Mutating a minibinder against a SprT-like protein

The target is a SprT-like domain-containing protein from Crocinitomicaceae.

Target sequence: MVQFSETLRPFLPSGTEYYVAKFLIEHVVHFKVSKKRSTKLGDYRQPFEGEPHRISVNGDLNQYAFLVTTIHEMAHLTTFDKFGNRVKSHGKEWKAEFADLFQPIVERDILPSDVTMAVNNYLKNAKAASCSDERLYRVLRRYNKNKGILVEHLEMGAIFEIKGRAFQLGKKLRKRYECKDLANGKTYRVLGLAEIDKLREDE

Starting minibinder: MKFKIKSAEKKGDNFYEVEGEVELKTKDGKKKVRRFRGRLLELSPDLFALVYVVLDDDDDDDELELVLVPAPADELVIQ

Modelled complex:
Amino acid sequence: MVQFSETLRPFLPSGTEYYVAKFLIEHVVHFKVSKKRSTKLGDYRQPFEGEPHRISVNGDLNQYAFLVTTIHEMAHLTTFDKFGNRVKSHGKEWKAEFADLFQPIVERDILPSDVTMAVNNYLKNAKAASCSDERLYRVLRRYNKNKGILVEHLEMGAIFEIKGRAFQLGKKLRKRYECKDLANGKTYRVLGLAEIDKLREDE
Amino acid sequence: MKFKIKSAEKKGDNFYEVEGEVELKTKDGKKKVRRFRGRLLELSPDLFALVYVVLDDDDDDDELELVLVPAPADELVIQ
């Protein structure tokens, strides 16, 4: 199991790979990490004529988008298992399954707060998914690699990530800014010209 | 579906690196034998998990394509 879950590690947030791997094995899912597809981020195919459950997720997604997309497709699986094809694809049953599957991730406090909030907001929307999907997708896109965003472009108090570590921007020195590491509480002096990997946005 | 294991090398407890062949459907729905390289993990005496990539897929860009499948022991054919 551990080595099986480690195969997923490049694609998922640390601490979620075992959860996903266990689901795939228990439900006998054929899981494929796909080349980039422009029309969809993931896909679920129900068992049919000897074919098993099949899930695919685009391999070029950032780790948070990959996780959310994977859970999205897992929710289609559990919805099909419980209700067959008698319910709407993204109706209340699907939303309940997604919420149940997502809850263990929330409890581990692994995700950025904006991602968690965006998922919760998505689940509250009972109407047309297109607008809710776009808002969730916009938040998830924040974690795509950013080029040209420098520490000096940020506002005081901005929360950003470099190499998977989260910092809060503090006061400017000459060439550097005081940045508080949110995991250990230590303050580092970071060059204003340093390029950030991610900018967190609170709403 | 059956996986024909052509070679297997034990790399740890319950863990093997393998190469072999598997029959997969092409884009037009026909079946074609494909070469693969993968990892075979023993979950129990009767159940394995196979993680593999196709080696001879010549469809344009070779993005990493990972397939993760449970494999009952009686569906593994050792050559």
């Amino acid at each position: 199991m551990v080595q099986f879950s480690e195969t997923l590690r490049p694609f998922l947030p640390s601490g979620t790979e075992y959860y996903v791997a266990k689901f795939l094995i228990e439900h006998v899912v054929h899981f494929k990490v796909s080349k980039k597809r422009s029309t969809k981020l993931g896909d679920y195919r129900q068992p049919f004529e000897g074919e098993p459950h099949r899930i695919s997720v685009n391999g070029d997604l950032n780790q948070y988008a990959f996780l959310v997309t994977t859970i999205h497709e897992m929710a289609h699986l559990t919805t099909f298992d419980k209700f067959g094809n008698r319910v709407k694809s993204h109706g209340k049953e699907w939303k309940a399954e997604f919420a149940d599957l997502f809850q263990p991730i929330v409890e581990r406090d692994i995700l950025p707060s904006d991602v968690t909030m965006a998922v919760n907001n998505y689940l509250k929307n009972a109407k047309a998914a297109s607008c809710s999907d776009e808002r969730l997708y916009r938040v998830l896109r924040r974690y795509n690699k950013n080029k040209g965003i420098l520490v000096e472009h940020l506002e005081m108090g901005a929360i950003f990530e470099i190499k998977g570590r989260a910092f809060q921007l503090g006061k400017k020195l000459r060439k550097r800014y005081e940045c508080k590491d949110l995991a250990n509480g230590k303050t580092y002096r970071v060059l204003g010209l340093a390029e950030i990997d991610k900018l967190r946005e609170d709403e | 579906m059956k996986f024909k294991i052509k070679s297997a090398e034990k790399k740890g407890d319950n863990f093997y690196e393998v190469e072999g062949e598997v029959e997969l459907k092409t884009k037009d729905g026909k079946k074609k034998v494909r070469r693969f390289r993968g990892r075979l993990l023993e979950l129990s005496p009767d159940l394995f998990a196979l993680v593999y990539v196709v080696l001879d897929d010549d469809d344009d860009d070779d993005e990493l394509e990972l397939v993760l499948v449970p494999a009952p022991a009686d569906e593994l054919v050792i050559q």

Every structure and change in binding described here is a computational prediction, not an experimental observation.

The first step makes three mutations in a binder loop: D60→A, D62→V and E63→D. The variant is predicted to be a much better binder than the starting design, which the model cannot place reliably on the target. Binder D63 forms a backbone hydrogen bond with target V33 and a salt bridge with target K35, while binder V62 rests against target K32 and binder A60 just grazes target K35. Thinning out a very acidic loop may help it settle beside the target's strand, though no single mutation can take the credit. This design becomes the incumbent, the best so far and the base for further mutations.

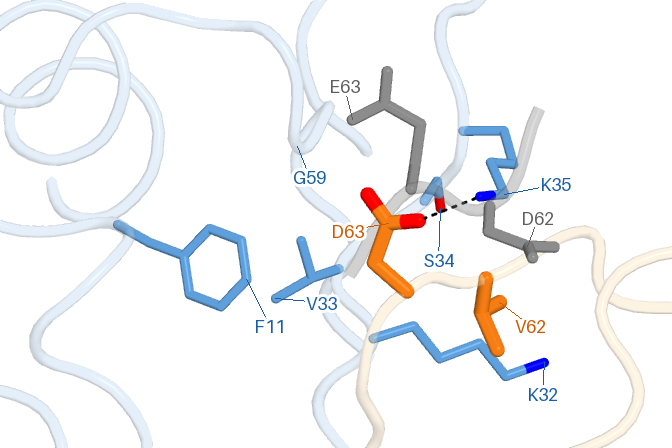
E63→D and D62→V near target K32, V33 and K35, with the old binder laid onto the new pose, old side chains in gray, new ones in orange and target residues in blue. Throughout, dashed lines are the polar contacts of just the one model drawn; the description keeps to bonds found in a majority of the models.

Step two combines D63→E, L64→E and L68→I. Relative to the incumbent, they sharply lower predicted affinity. The binder adopts a different pose, in which its I68 meets target F4, L8 and F31, whereas L68 lay by target V28 and H30. Binder positions 63 and 64 lose their backbone bonds to target V33, along with the salt bridge to K35 and the packing against F11 and V33. The loosened loop is a plausible cause, and the incumbent stays.

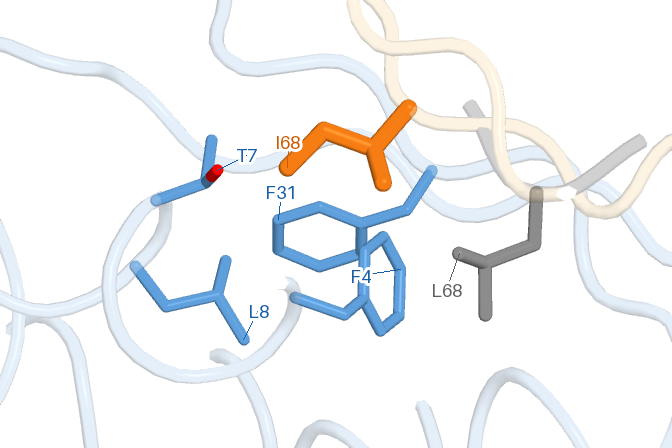
L68→I beside target F4, T7, L8 and F31, with the old binder laid onto the new pose.

Step three tries E65→L in the binder's fifth strand, and computed affinity comes out far lower. Leucine lies against target K32 just as glutamate did, but it cannot complement the lysine's positive charge. Elsewhere, some new packing appears, while binder R39 loses its hydrogen bonds to target Q3 and T7 and binder F15 leaves target F4. The missing charge or these distant losses could be responsible. The mutation is dropped.

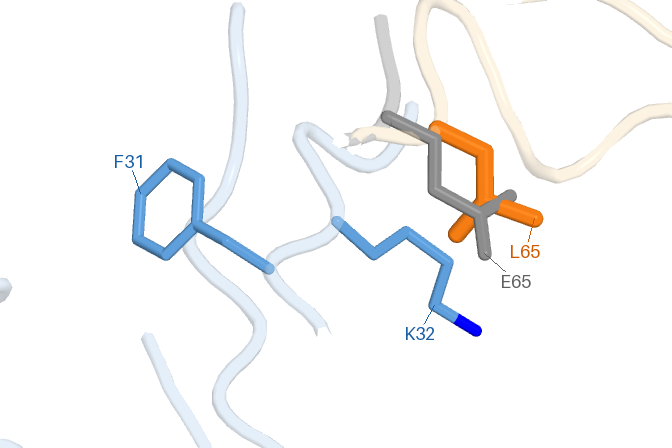
E65→L next to target F31 and K32.

In step four, K11→R, L50→K and L68→M make the binder much less sticky toward the target in the model. In the incumbent, binder K11 and L50 only brush target Q3 and F4, respectively, and binder L68 contacts target V28 and H30. The variant has no dependable pose to compare with these. A lysine in place of a hydrophobic strand residue might disturb the binder's own fold, but that is a guess. None of the three is kept.

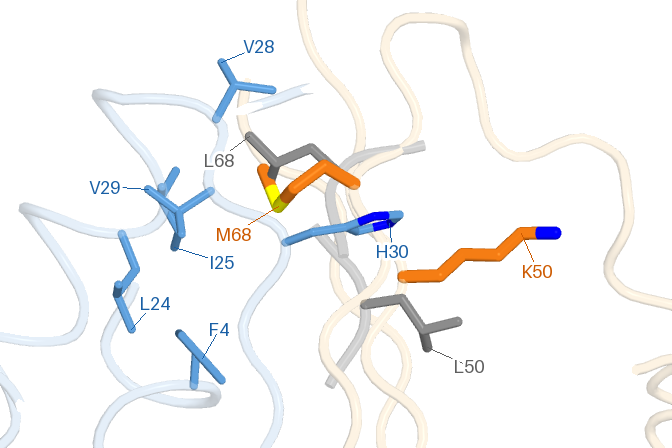
L68→M and L50→K, with target residues including F4, I25, V28 and H30.

Step five is E65→A, and the interface is predicted to bind far worse. Alanine removes both the charge and most of the side chain that lay against target K32, and the model no longer settles on a binding mode. Together with the leucine result, this suggests that a long, acidic side chain suits this spot better than a hydrophobic one. The incumbent keeps E65.

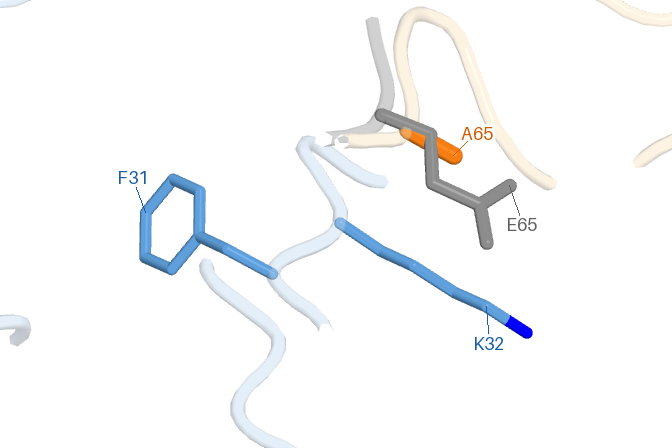
E65→A next to target F31 and K32.

Step six puts R39→F into the binder's third strand. This binder is expected to hold the target far less avidly than the incumbent. Arginine donates hydrogen bonds to the backbone of target Q3 and to target T7, which a phenyl ring cannot do, and the ring finds no lasting contact of its own. Binder L41 also loses target M1, and binder A49 loses target I25. This part of the target helix seems to prefer a polar partner, and R39 stays.

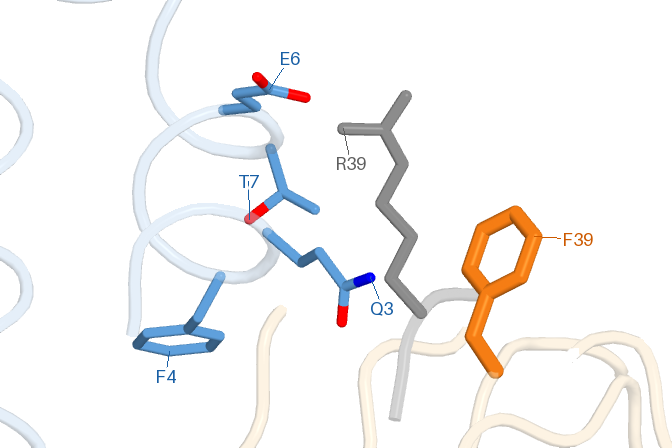
R39→F alongside target Q3, F4, E6 and T7.

Step seven's variant, L64→V, behaves in the model as a badly compromised binder. Binder L64 nestles against target F11 and V33 and shares a backbone hydrogen bond with V33. With valine there, no trustworthy pose emerges. Valine is also hydrophobic, but it is shorter and branches closer to the backbone, so it probably cannot fill the same space in this arrangement. The incumbent is unchanged.

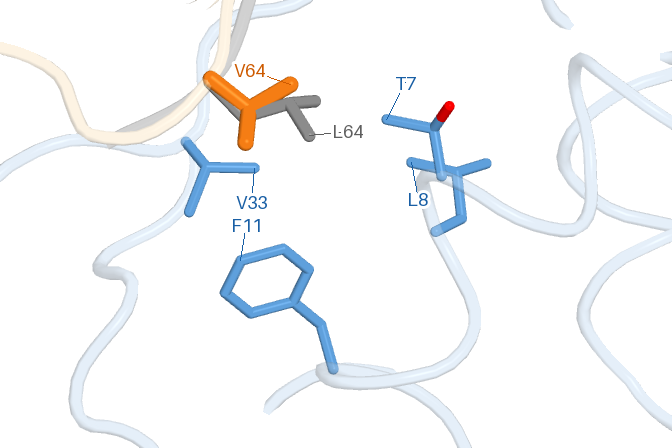
L64→V with target T7, L8, F11 and V33.

Step eight makes V51→A in the binder's fourth strand. With the incumbent as the baseline, it greatly raises predicted affinity. Alanine touches the same target residues as valine, F4 and T7. Around it, binder K11 gains a backbone hydrogen bond to target Q3 and binder L64 reaches target T7, while the hydrogen bonds from binder R39 to target Q3 and from binder L68 to target H30 disappear. A smaller side chain may let the target helix sit more comfortably on the binder's sheet, although the contacts alone do not explain so large a gain. This is the new incumbent.

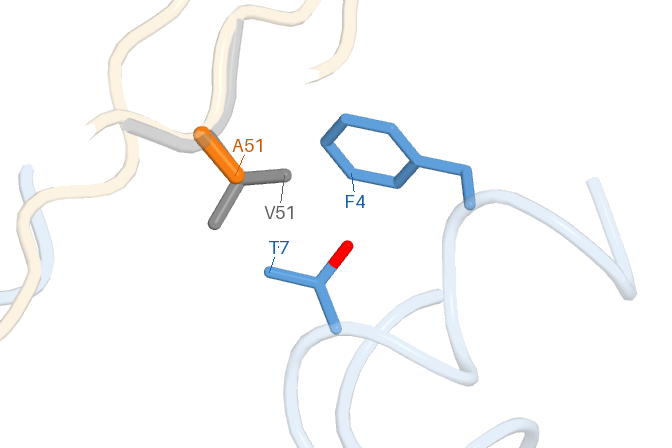
V51→A facing target F4 and T7.

Step nine brings together A8→M, L64→S and L68→I, and modelled affinity is higher than the incumbent's. Binder position 8 has no stable target contact before or after. Binder S64 now lies against target K32, giving up leucine's contacts with target T7 and V33. Binder position 68 moves from target I25 and V28 into the hydrophobic patch of F4, L8 and F31, and pairs its backbone with that of F31.

The pose shifts as though the binder had slid two residues along the target strand. Binder E65 and L66 now make the backbone bonds to target V33, and binder D63 bonds with the backbone of target K35 and forms a salt bridge with target K32. Binder L66 fills the site by target F11, which may be why L64 can now be spared. L68→I also appeared in step two, so it does not guarantee a gain. All three mutations pass into the incumbent.

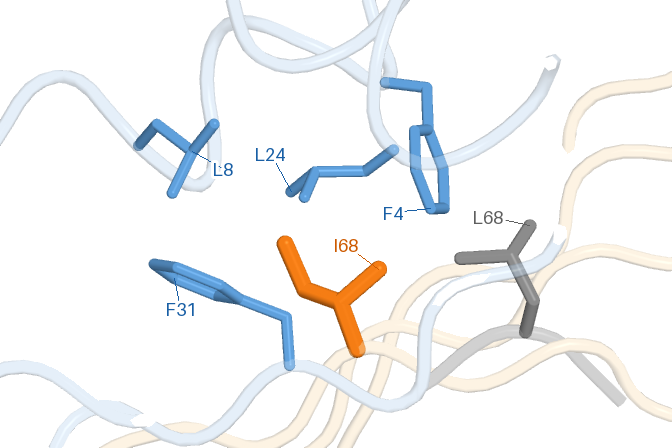
L68→I among target F4, L8, L24 and F31, with the old binder laid onto the new pose.

In step ten, R39→K, L41→D and L66→Y leave the binder with a far weaker predicted grip. Binder Y66 keeps leucine's contacts with target T7, F11 and V33, while binder K39 loses arginine's light touch on the target helix. Binder D41 trades packing against target M1 and F4 for contact with Q3 and a hydrogen bond to the F4 backbone. Binder F15 and A49 also let go of target F4 and I25, respectively. Reduced hydrophobic cover around target F4 is a likely cost, and the set is discarded.

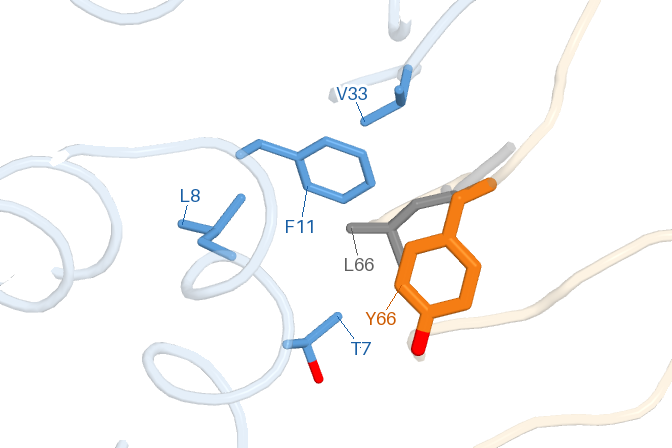
L66→Y with target T7, L8, F11 and V33.

Step eleven introduces E65→W, V67→A and I68→T, and the modelled interface binds much worse. The backbone bonds to target V33 and F31 survive, and binder position 67 remains marginal. However, binder T68 loses isoleucine's packing against target F4, L8 and F31, and binder W65 swaps packing against target V33 for target D60. Backbone pairing appears insufficient without suitable side chains, though the blame cannot be divided. The incumbent stands.

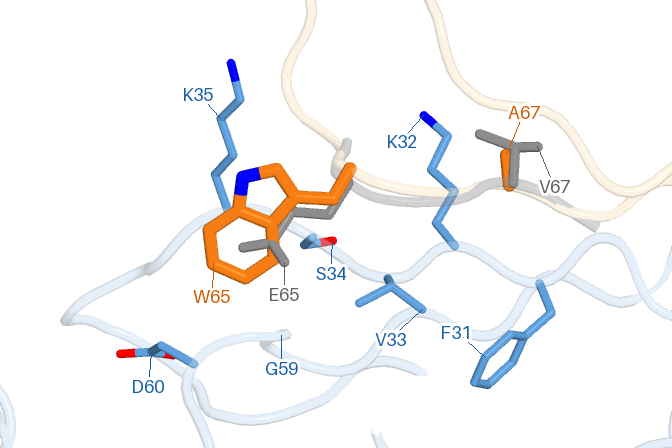
E65→W and V67→A beside target F31 through K35, G59 and D60.

Step twelve's binder, with S64→E, is expected to bind about as avidly as the incumbent. Serine's contact with target K32 gives way to glancing contacts with target V33, S34 and K35, and binder E65 loses target G59. Since the pose shifted, binder position 64 seems to contribute little through its side chain. S64 is retained.

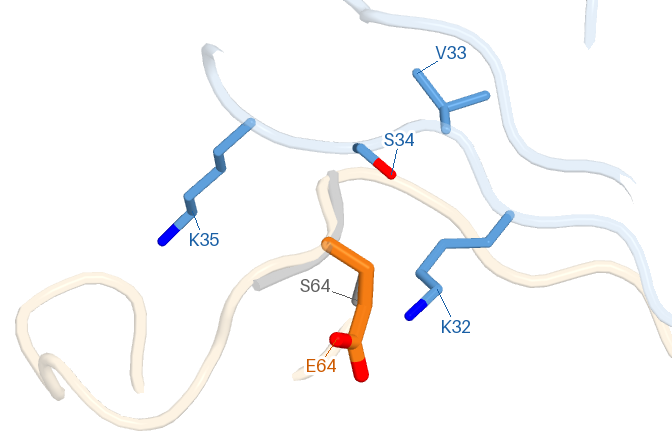
S64→E near target K32, V33, S34 and K35.

Step thirteen combines R39→I, A51→L and S64→N, giving what is predicted to be a far poorer binder. In the incumbent, binder R39 skims the target helix, A51 sits against target F4 and T7, and S64 touches target K32. The variant cannot be placed with any certainty. Crowding by leucine would fit the earlier preference for alanine over valine at position 51, but the other mutations may contribute. All are rejected.

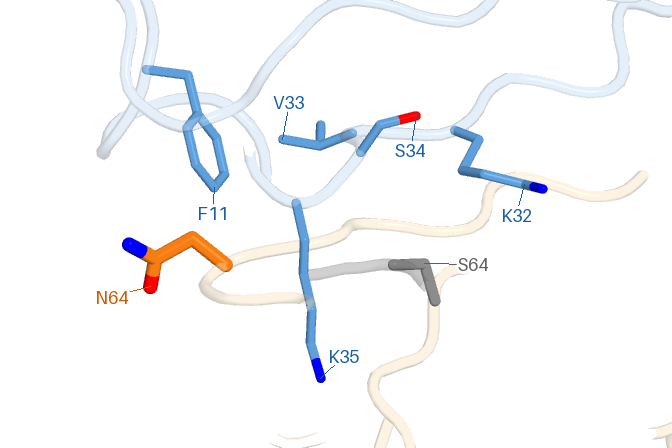
S64→N near target F11 and K32 through K35, with the variant laid onto the incumbent's pose.

Step fourteen makes A51→V, E65→T and V69→L, which steeply lower computed affinity against the incumbent. Again there is no reliable pose to inspect. The mutations restore the bulkier valine by target F4 and T7, replace the glutamate that lies along target V33, K35 and G59, and enlarge the residue against target H30. Undoing step eight is a reasonable suspect, though it is not isolated here. The incumbent remains.

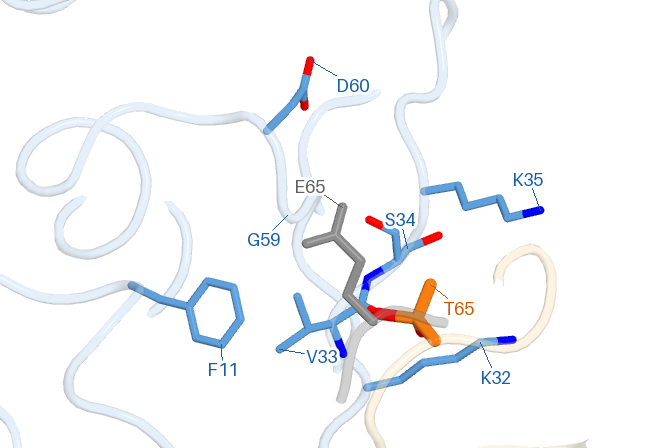
E65→T with target residues including V33, K35, G59 and D60.

Step fifteen tries G12→Y in the binder's first strand, and predicted affinity is similar to the incumbent's. Tyrosine leans on target Q3, which glycine hardly reached, but binder K11 loses its backbone hydrogen bond to that same residue and binder P70 loses target H30. The gain and losses may cancel, and G12 is kept.

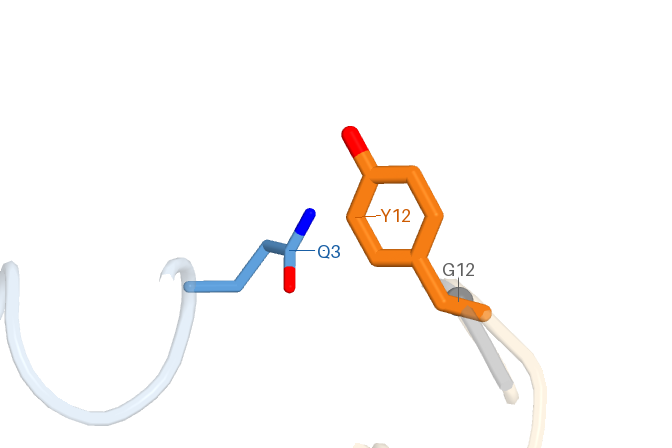
G12→Y beside target Q3.

In step sixteen, P72→R makes the modelled binder neither noticeably more nor less sticky. Neither residue has a persistent contact with the target, which probably explains the indifference. Binder P70 again loses target H30, with no evident cost. The mutation is not adopted.

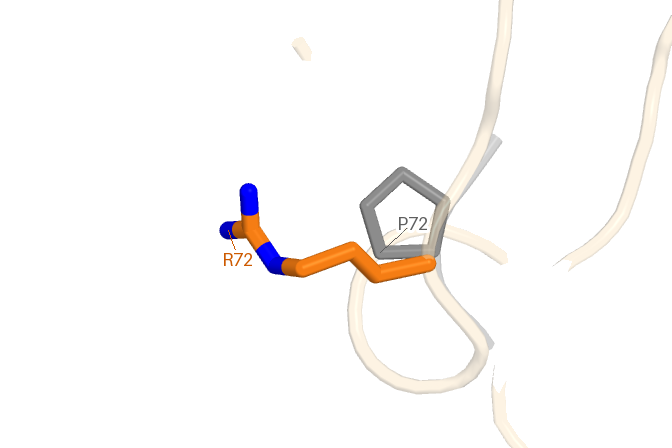
P72→R, with no target residue close enough to be drawn.

The best design overall is the one from step nine, which carries A8→M, V51→A, D60→A, D62→V, E63→D, L64→S and L68→I. It has a confidently modelled interface and is predicted to bind far better than the start.

Final sequence: MKFKIKSMEKKGDNFYEVEGEVELKTKDGKKKVRRFRGRLLELSPDLFALAYVVLDDDDADVDSELVIVPAPADELVIQ

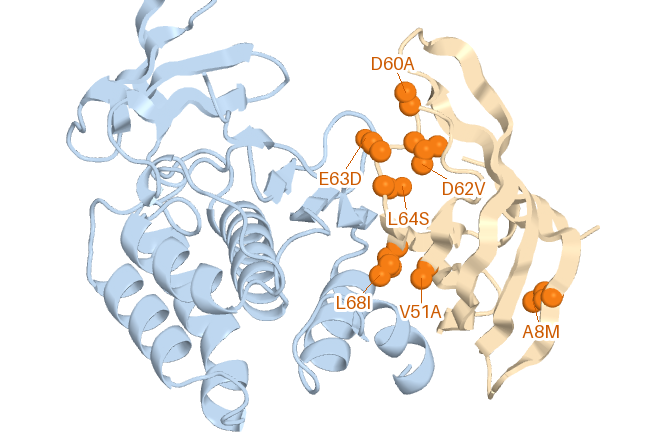
The whole final complex, with the target in pale blue, the binder in pale orange and side chains that differ from the start as orange spheres.

Against this target, the predictions favor a binder that pairs its backbone with the target's F31 to K35 stretch, here through binder D63, E65, L66 and I68. Acidic side chains at binder positions 63 and 65 suit the neighboring target lysines, K32 and K35. Hydrophobic ones suit positions 66 and 68, with leucine against target F11 and V33 and isoleucine against target F4, L8 and F31.

They also favor a hydrophobic bed for target F4, made from binder F15, L41, A49 and A51, with a small residue at 51 as the clearest single gain. Things to avoid are extra bulk at binder position 51, a hydrophobic replacement for E65 or R39 and, on the weaker evidence of combined mutations, polar residues at 41 or 68. Larger side chains at the binder's peripheral positions 12 and 72 bring no predicted benefit.